Biochemist: How does a small protein grip a helical surface where greasy methionines and leucines lie among charged side chains? It has to cover the former without stranding the latter away from water. The target is a hemerythrin-like domain-containing protein from Acinetobacter: MNIFEALRESHRIQKDLSEQLIHTSGDTPERRKIFILLKNELFAHAVAEDRYFYIPLMMTDSGLNITRLALAEYQEMEAILNSLEQTDFSHSRWLVLAKRLSETVSGHINQKEQTFFMKAGKILDENQKITLAKKYLSEYKKYKAKQIMSLVG

The starting minibinder is: GQEEKERIFIESMAKLKYNTYLAVKAEKELIAAGYDPEITKKAANRLKREALNAHREALKTGEFKLDLTEDEAIEIVKKYIKELTQ

Predicted complex (target, then binder):
Amino acid sequence: MNIFEALRESHRIQKDLSEQLIHTSGDTPERRKIFILLKNELFAHAVAEDRYFYIPLMMTDSGLNITRLALAEYQEMEAILNSLEQTDFSHSRWLVLAKRLSETVSGHINQKEQTFFMKAGKILDENQKITLAKKYLSEYKKYKAKQIMSLVG
Amino acid sequence: GQEEKERIFIESMAKLKYNTYLAVKAEKELIAAGYDPEITKKAANRLKREALNAHREALKTGEFKLDLTEDEAIEIVKKYIKELTQ
Repeated sequence: MNIFEALRESHRIQKDLSEQLIHTSGDTPERRKIFILLKNELFAHAVAEDRYFYIPLMMTDSGLNITRLALAEYQEMEAILNSLEQTDFSHSRWLVLAKRLSETVSGHINQKEQTFFMKAGKILDENQKITLAKKYLSEYKKYKAKQIMSLVG
Repeated sequence: GQEEKERIFIESMAKLKYNTYLAVKAEKELIAAGYDPEITKKAANRLKREALNAHREALKTGEFKLDLTEDEAIEIVKKYIKELTQ
């Protein structure tokens, strides 16, 4: 498994959770659970991706150049998540925000998978792709485990 | 310990992301103002590299030492453009 395959697996989960979220109605345990799972997925992915994908790419000028848009998009997603937390879960505006989050997540993922991964693949060598995947997955799983413990507690 | 190192990384990464955003914003504004796109991109990339260096130092010291306003980022990129054109 290389780093791109590892990242795509989390992207699949993010898309699936965001699609489930927009088909919920009202302030229900289902809506709240899906929202928490999506937040936790986005956070675990982002921390591991920062450490073991974006930082290694930023070692060169070409890698610095290609990471600029991805980092800006992350701030936008974070802003929408904060707005969702501050909005009544039963209000019609909550679903509008959730749909905007889903569109932003999908758009961000599509841009990464269609163009960014190809450019990153020319910068990273084959050994890096394999090593970074192992490190990414270990970090991602660590934060997913912490999130599960928080939900149980 | 390990928990403190993780906190420092997350906080420092947030600041790296913000300073990278500032460099991109400065680049776009200066290109719109008529600065050369290629030179301006190189100048903005230097600021991004400085933010990366600040991140690396923060992992050692616990302190991220690059705290810029939007106007300060623009002025720094302008300075780097001037250095590239001399």

Structural biologist: Every structure and binding effect we discuss is computed, not measured. Each step makes changes to the incumbent, the best binder so far.

Biochemist: Take E6R with R49L. E6, on binder helix 1, forms salt bridges with target K142 and K146, and R49, on helix 2, with target D61. Stronger binder or weaker?

Structural biologist: A weaker one is predicted, with no reliable pose, so the start stays. Both changes remove complementary charges, and R6 would probably repel the lysines, but their effects can't be separated.

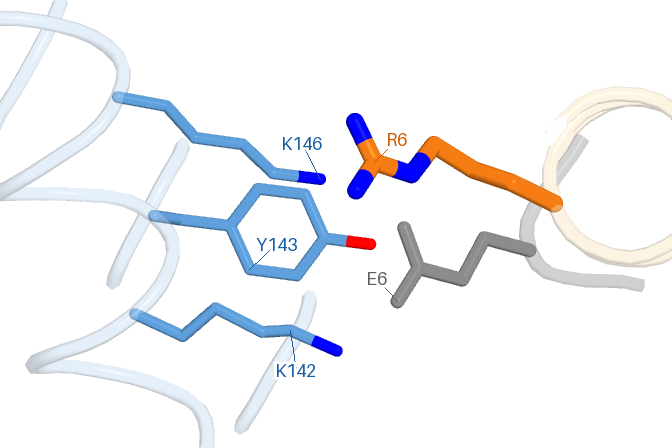
E6R overlaid on the earlier pose, with the old side chain gray, the new one orange, and target K142, Y143 and K146 blue. Each close-up shows one of several predicted models, with close polar atoms joined by dashes; a bond that most other predictions lack is treated as absent in the text.

Biochemist: Describe how L16F with K41M compares. L16, on helix 1, rests against target M58, while K41, on helix 2, grazes target N65.

Structural biologist: It is predicted to bind much as the incumbent does, so neither change is kept. F16 still meets M58 and M41 settles against N65, but binder K48 loses its hydrogen bond to the target's L64 backbone. Gain and loss may cancel.

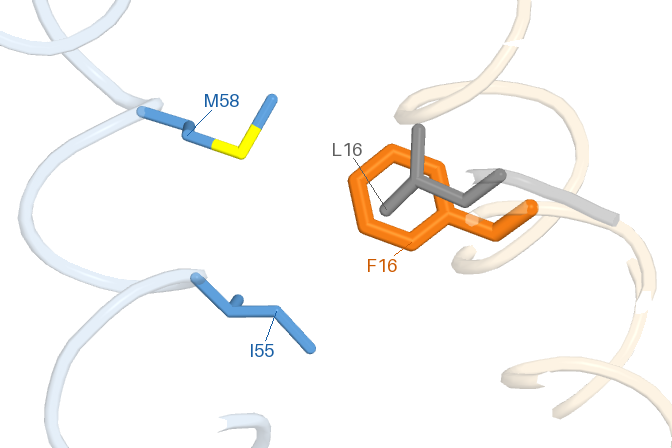
L16F beside target I55 and M58.

Biochemist: Does L16Y with N45Y hold the target more firmly? L16 touches target M58, and N45, on helix 2, only brushes target D61, L64 and N65.

Structural biologist: No, less firmly in the prediction, and without a dependable placement. Two bulky rings with polar tips may be hard to accommodate.

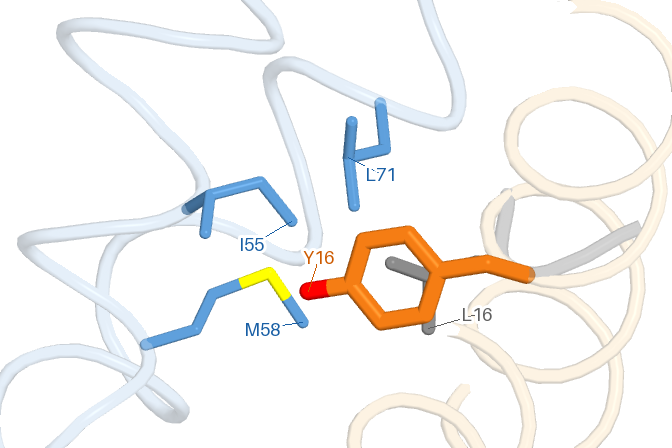
L16Y overlaid on the earlier pose, near target I55, M58 and L71.

Biochemist: E6Y with M13F replaces the partner of target K142 and K146, plus a helix 1 methionine lying against target D50 and I55. Is that stronger or weaker?

Structural biologist: Weaker, as modelled, and its position is uncertain. Tyrosine gives up the charge pairing, and a rigid phenylalanine may not fit where methionine bends.

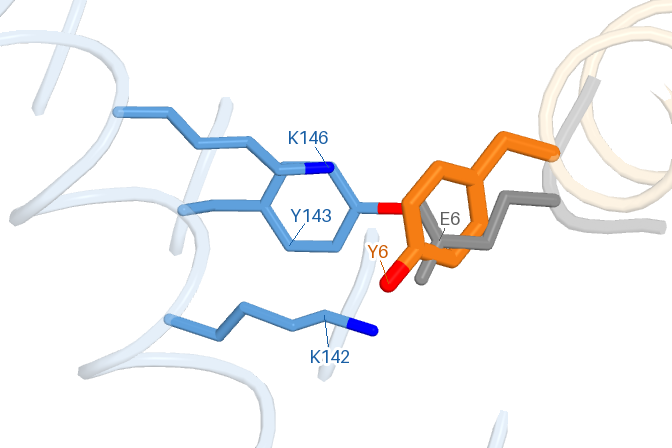
E6Y superimposed on the earlier pose, by target K142, Y143 and K146.

Biochemist: How does K17R with K41E bind? K17, on helix 1, pairs with target D50 and leans on L71; K41 skims target N65.

Structural biologist: About like the incumbent, by prediction, so it isn't adopted. R17 keeps both contacts, reaches target Y74 and hydrogen-bonds to the L71 backbone, while E41 hydrogen-bonds to N65. Binder T20 meets target R68. Perhaps offsetting this, binder K48 loses its backbone hydrogen bond and sits near the likewise positive R68.

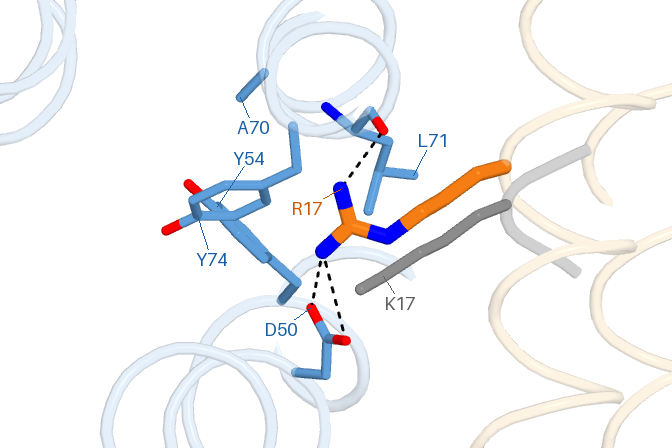
K17R among target D50, Y54, L71 and Y74.

Biochemist: I'm curious whether N45M alone gives a firmer hold. The asparagine scarcely reaches target D61, L64 and N65.

Structural biologist: Yes, the predicted hold is firmer, and this becomes the incumbent. M45 lies against target L64, N65 and R68, so a longer, flexible, nonpolar side chain seems to cover that patch better. Binder Y18, T20 and Y21 also meet target Q75, R68 and A72 respectively, although binder V24 leaves R68.

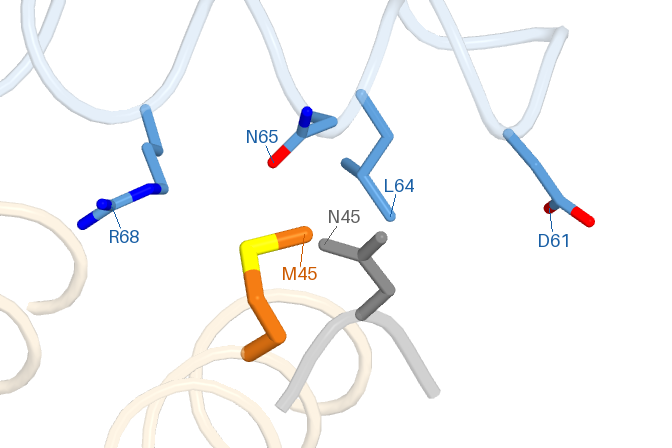
N45M with target D61, L64, N65 and R68.

Biochemist: Now I10K with R49E. In this incumbent, I10 on helix 1 nestles against target V47 and Y143, and R49 against target L64. Stronger or weaker?

Structural biologist: Far weaker by computation, with no trustworthy pose. Lysine would bring a charge into a hydrophobic contact, and glutamate might repel target D61. Either could be responsible.

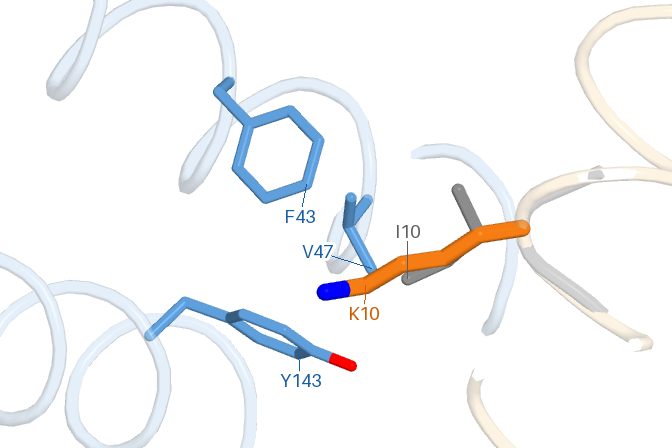
I10K overlaid on the earlier pose, near target F43, V47 and Y143.

Biochemist: Describe M45Y with R49M. M45 covers target L64, N65 and R68, and R49 shares L64.

Structural biologist: It is expected to bind much more weakly, and no convincing arrangement emerges. Both variants with Y45 fare poorly, which suggests crowding, but each carries a second change, here the loss of a positive charge.

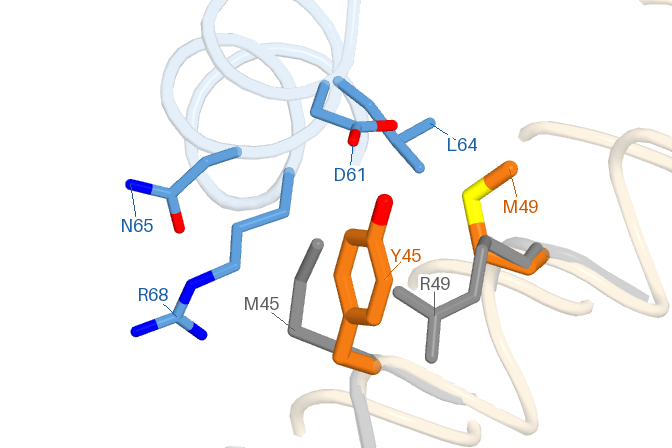
M45Y and R49M on the earlier pose, with target D61, L64, N65 and R68.

Biochemist: Does M45H with R56L hold more firmly? M45 has those same contacts, and R56, on helix 2, hardly reaches target M59.

Structural biologist: Yes, far more firmly in the model, and both changes carry forward. H45 touches target L64 and N65 and hydrogen-bonds to D61, while L56 rests on M59. Binder V24 regains target R68, and binder K41 moves away from that like charge. Histidine plausibly suits a partly polar patch, and leucine a greasy methionine, but neither earns the credit alone.

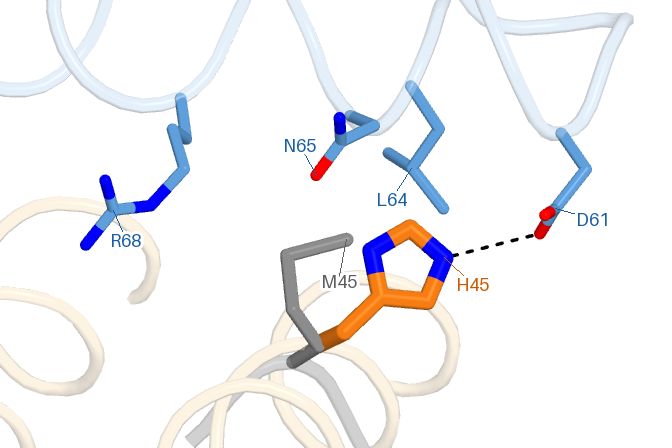
M45H beside target D61, L64, N65 and R68.

Biochemist: Which describes F9D with L16F, stronger or weaker? F9, on helix 1, lies across target D50 and R51, and L16 touches target M58.

Structural biologist: Much weaker, the prediction says, with no settled pose. I suspect F9D, which removes a broad ring and puts an acid near D50. L16F appears tolerated alongside K41M, though that doesn't isolate it.

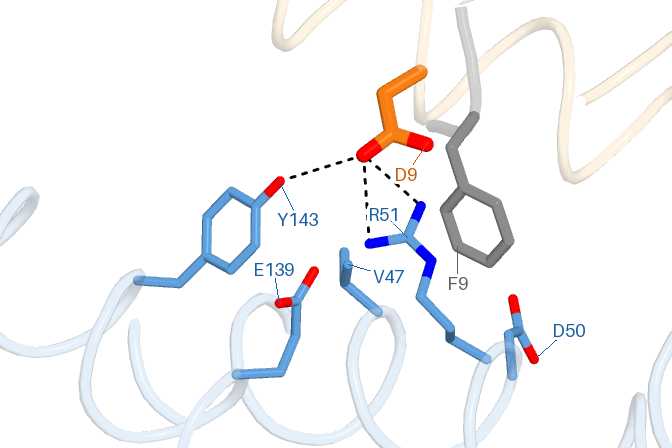
F9D overlaid on the earlier pose, among target V47, D50, R51, E139 and Y143.

Biochemist: How does E6D with K48V compare? E6 pairs with target K142 and K146. K48, on helix 2, hydrogen-bonds to the target's L64 backbone and touches L64 and R68, close to the arginine's charge.

Structural biologist: It is predicted to bind more tightly and becomes the incumbent. D6 forms salt bridges with target R51 and K142, though it nears the acidic E139. V48 keeps the packing without the repulsion, which may outweigh the lost hydrogen bond. Binder M13 gains target L71, while binder H45 loses its hydrogen bond to target D61. Either change could drive the improvement.

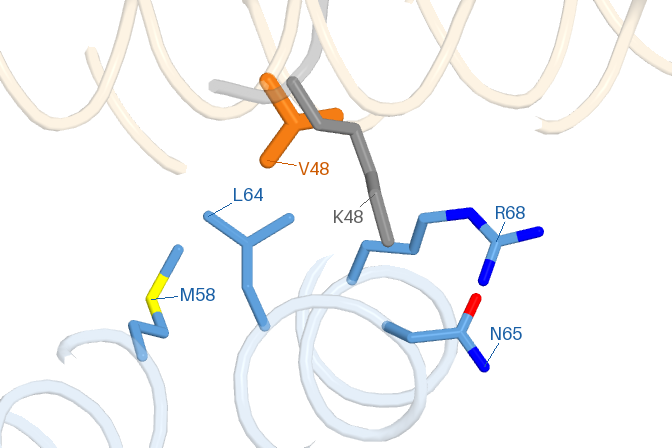
K48V with target M58, L64, N65 and R68.

Biochemist: Would L56F give a firmer grip? The leucine sits against target M59.

Structural biologist: No, the computed grip is about equal, and L56 stays. F56 reaches target I55 as well as M59, so there seems to be room for a ring but little reward.

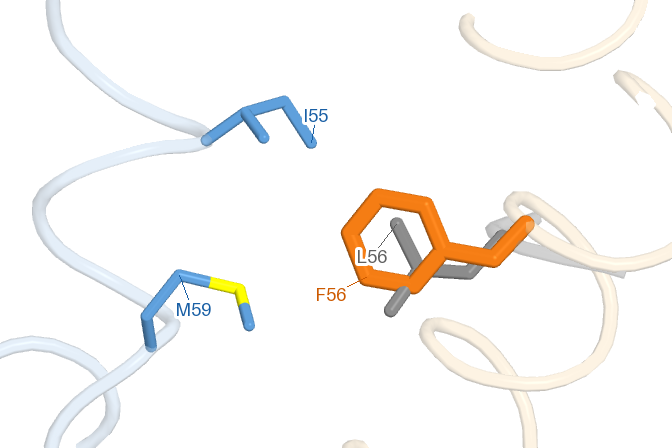
L56F next to target I55 and M59.

Biochemist: Is Y21V stronger or weaker? The tyrosine, on helix 1, contacts target A72 and Q75.

Structural biologist: Neither; predicted binding is roughly equivalent, so Y21 remains. V21 touches target A72, Y74 and Q75. Binder L16 gains target L71, and binder V24 loses target R68. The aromatic ring appears dispensable.

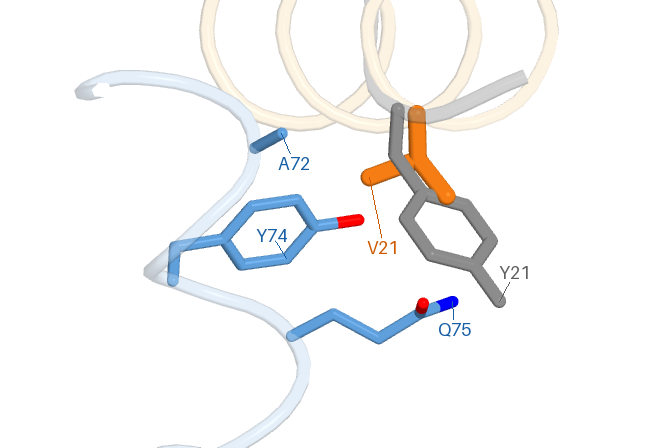
Y21V near target A72, Y74 and Q75.

Biochemist: Describe L16D with K41L. L16 lies on target M58, and K41 now leans on target R68.

Structural biologist: It binds more weakly in the model. D16 only grazes M58, and L41 scarcely meets target N65 and R68. Binder R49 gains a hydrogen bond to the M58 backbone and binder L52 reaches target M59, apparently without compensating. A short, charged aspartate is probably a poor cover for methionine, although K41L also loses packing.

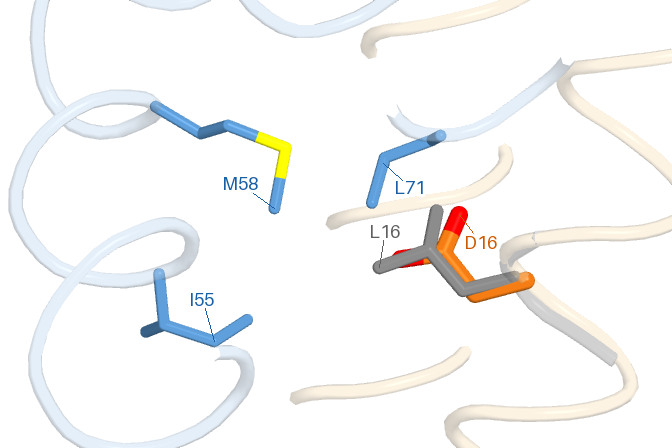
L16D beside target I55, M58 and L71.

Biochemist: I wonder whether K17F with T20W leaves the target more firmly bound. K17 pairs with target D50 and touches L71 and Y74, while T20, also on helix 1, meets target R68 and L71.

Structural biologist: No, it is predicted to bind far less firmly, with no credible pose. Phenylalanine cannot form the salt bridge, and tryptophan may overfill the threonine's space. Either could account for the loss.

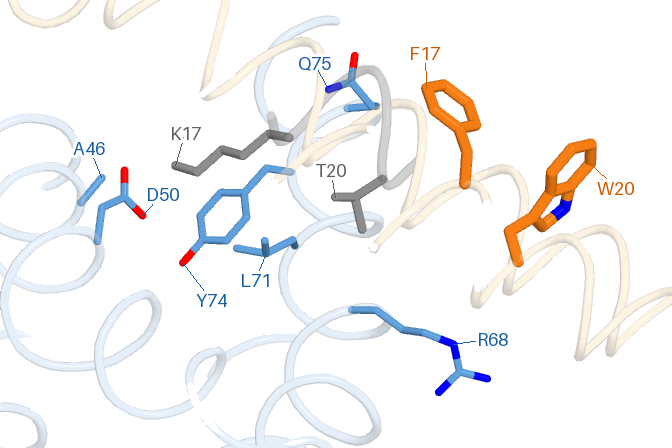
K17F and T20W overlaid on the earlier pose, near target D50, R68, L71 and Y74.

Biochemist: Does V48I make a stronger binder than the incumbent, or a weaker one? The valine touches target L64 and R68.

Structural biologist: Neither; it binds about equally, by prediction, so V48 stays. I48 meets the same residues, and binder R49 gains a hydrogen bond to the target's M58 backbone. Either branched side chain seems adequate.

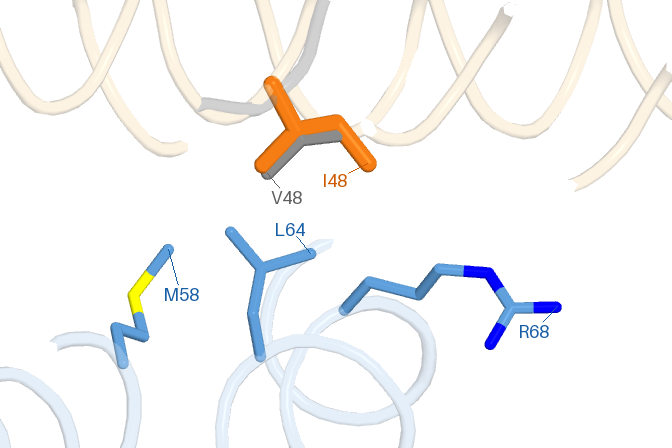
V48I with target M58, L64 and R68.

Biochemist: Which design comes out best overall?

Structural biologist: The one carrying E6D, N45H, K48V and R56L, which has a confidently modelled interface and is predicted to bind far better than the start: GQEEKDRIFIESMAKLKYNTYLAVKAEKELIAAGYDPEITKKAAHRLVREALNAHLEALKTGEFKLDLTEDEAIEIVKKYIKELTQ

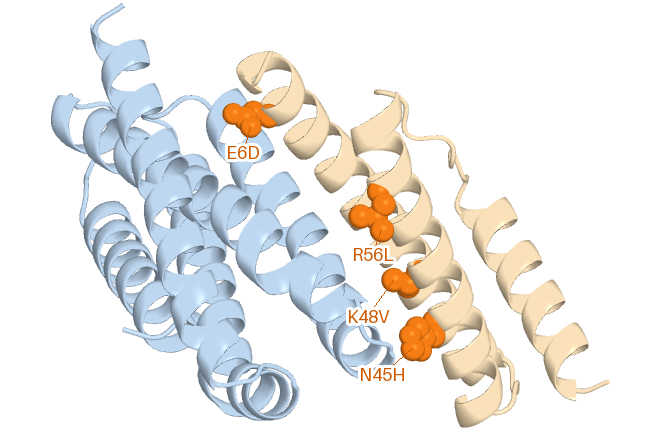
The whole final complex, with the target pale blue, the binder pale orange and the side chains that differ from the start as orange spheres.

Biochemist: So what does this target want from a binder?

Structural biologist: The predictions favor hydrophobic packing flanked by matched charges. On binder helix 1, that means nonpolar F9, I10, M13 and L16, an acid at 6 facing target K142, and lysine or arginine at 17 for target D50. On helix 2, they favor histidine or methionine at 45 and valine or isoleucine at 48 around target L64, R49 near target D61, and hydrophobic residues at 52 and 56 over target M58 and M59. They disfavor charges at binder positions 9, 10 and 16, large rings at 20 and 45, and giving up the charge pairs, though all these warnings come from paired changes.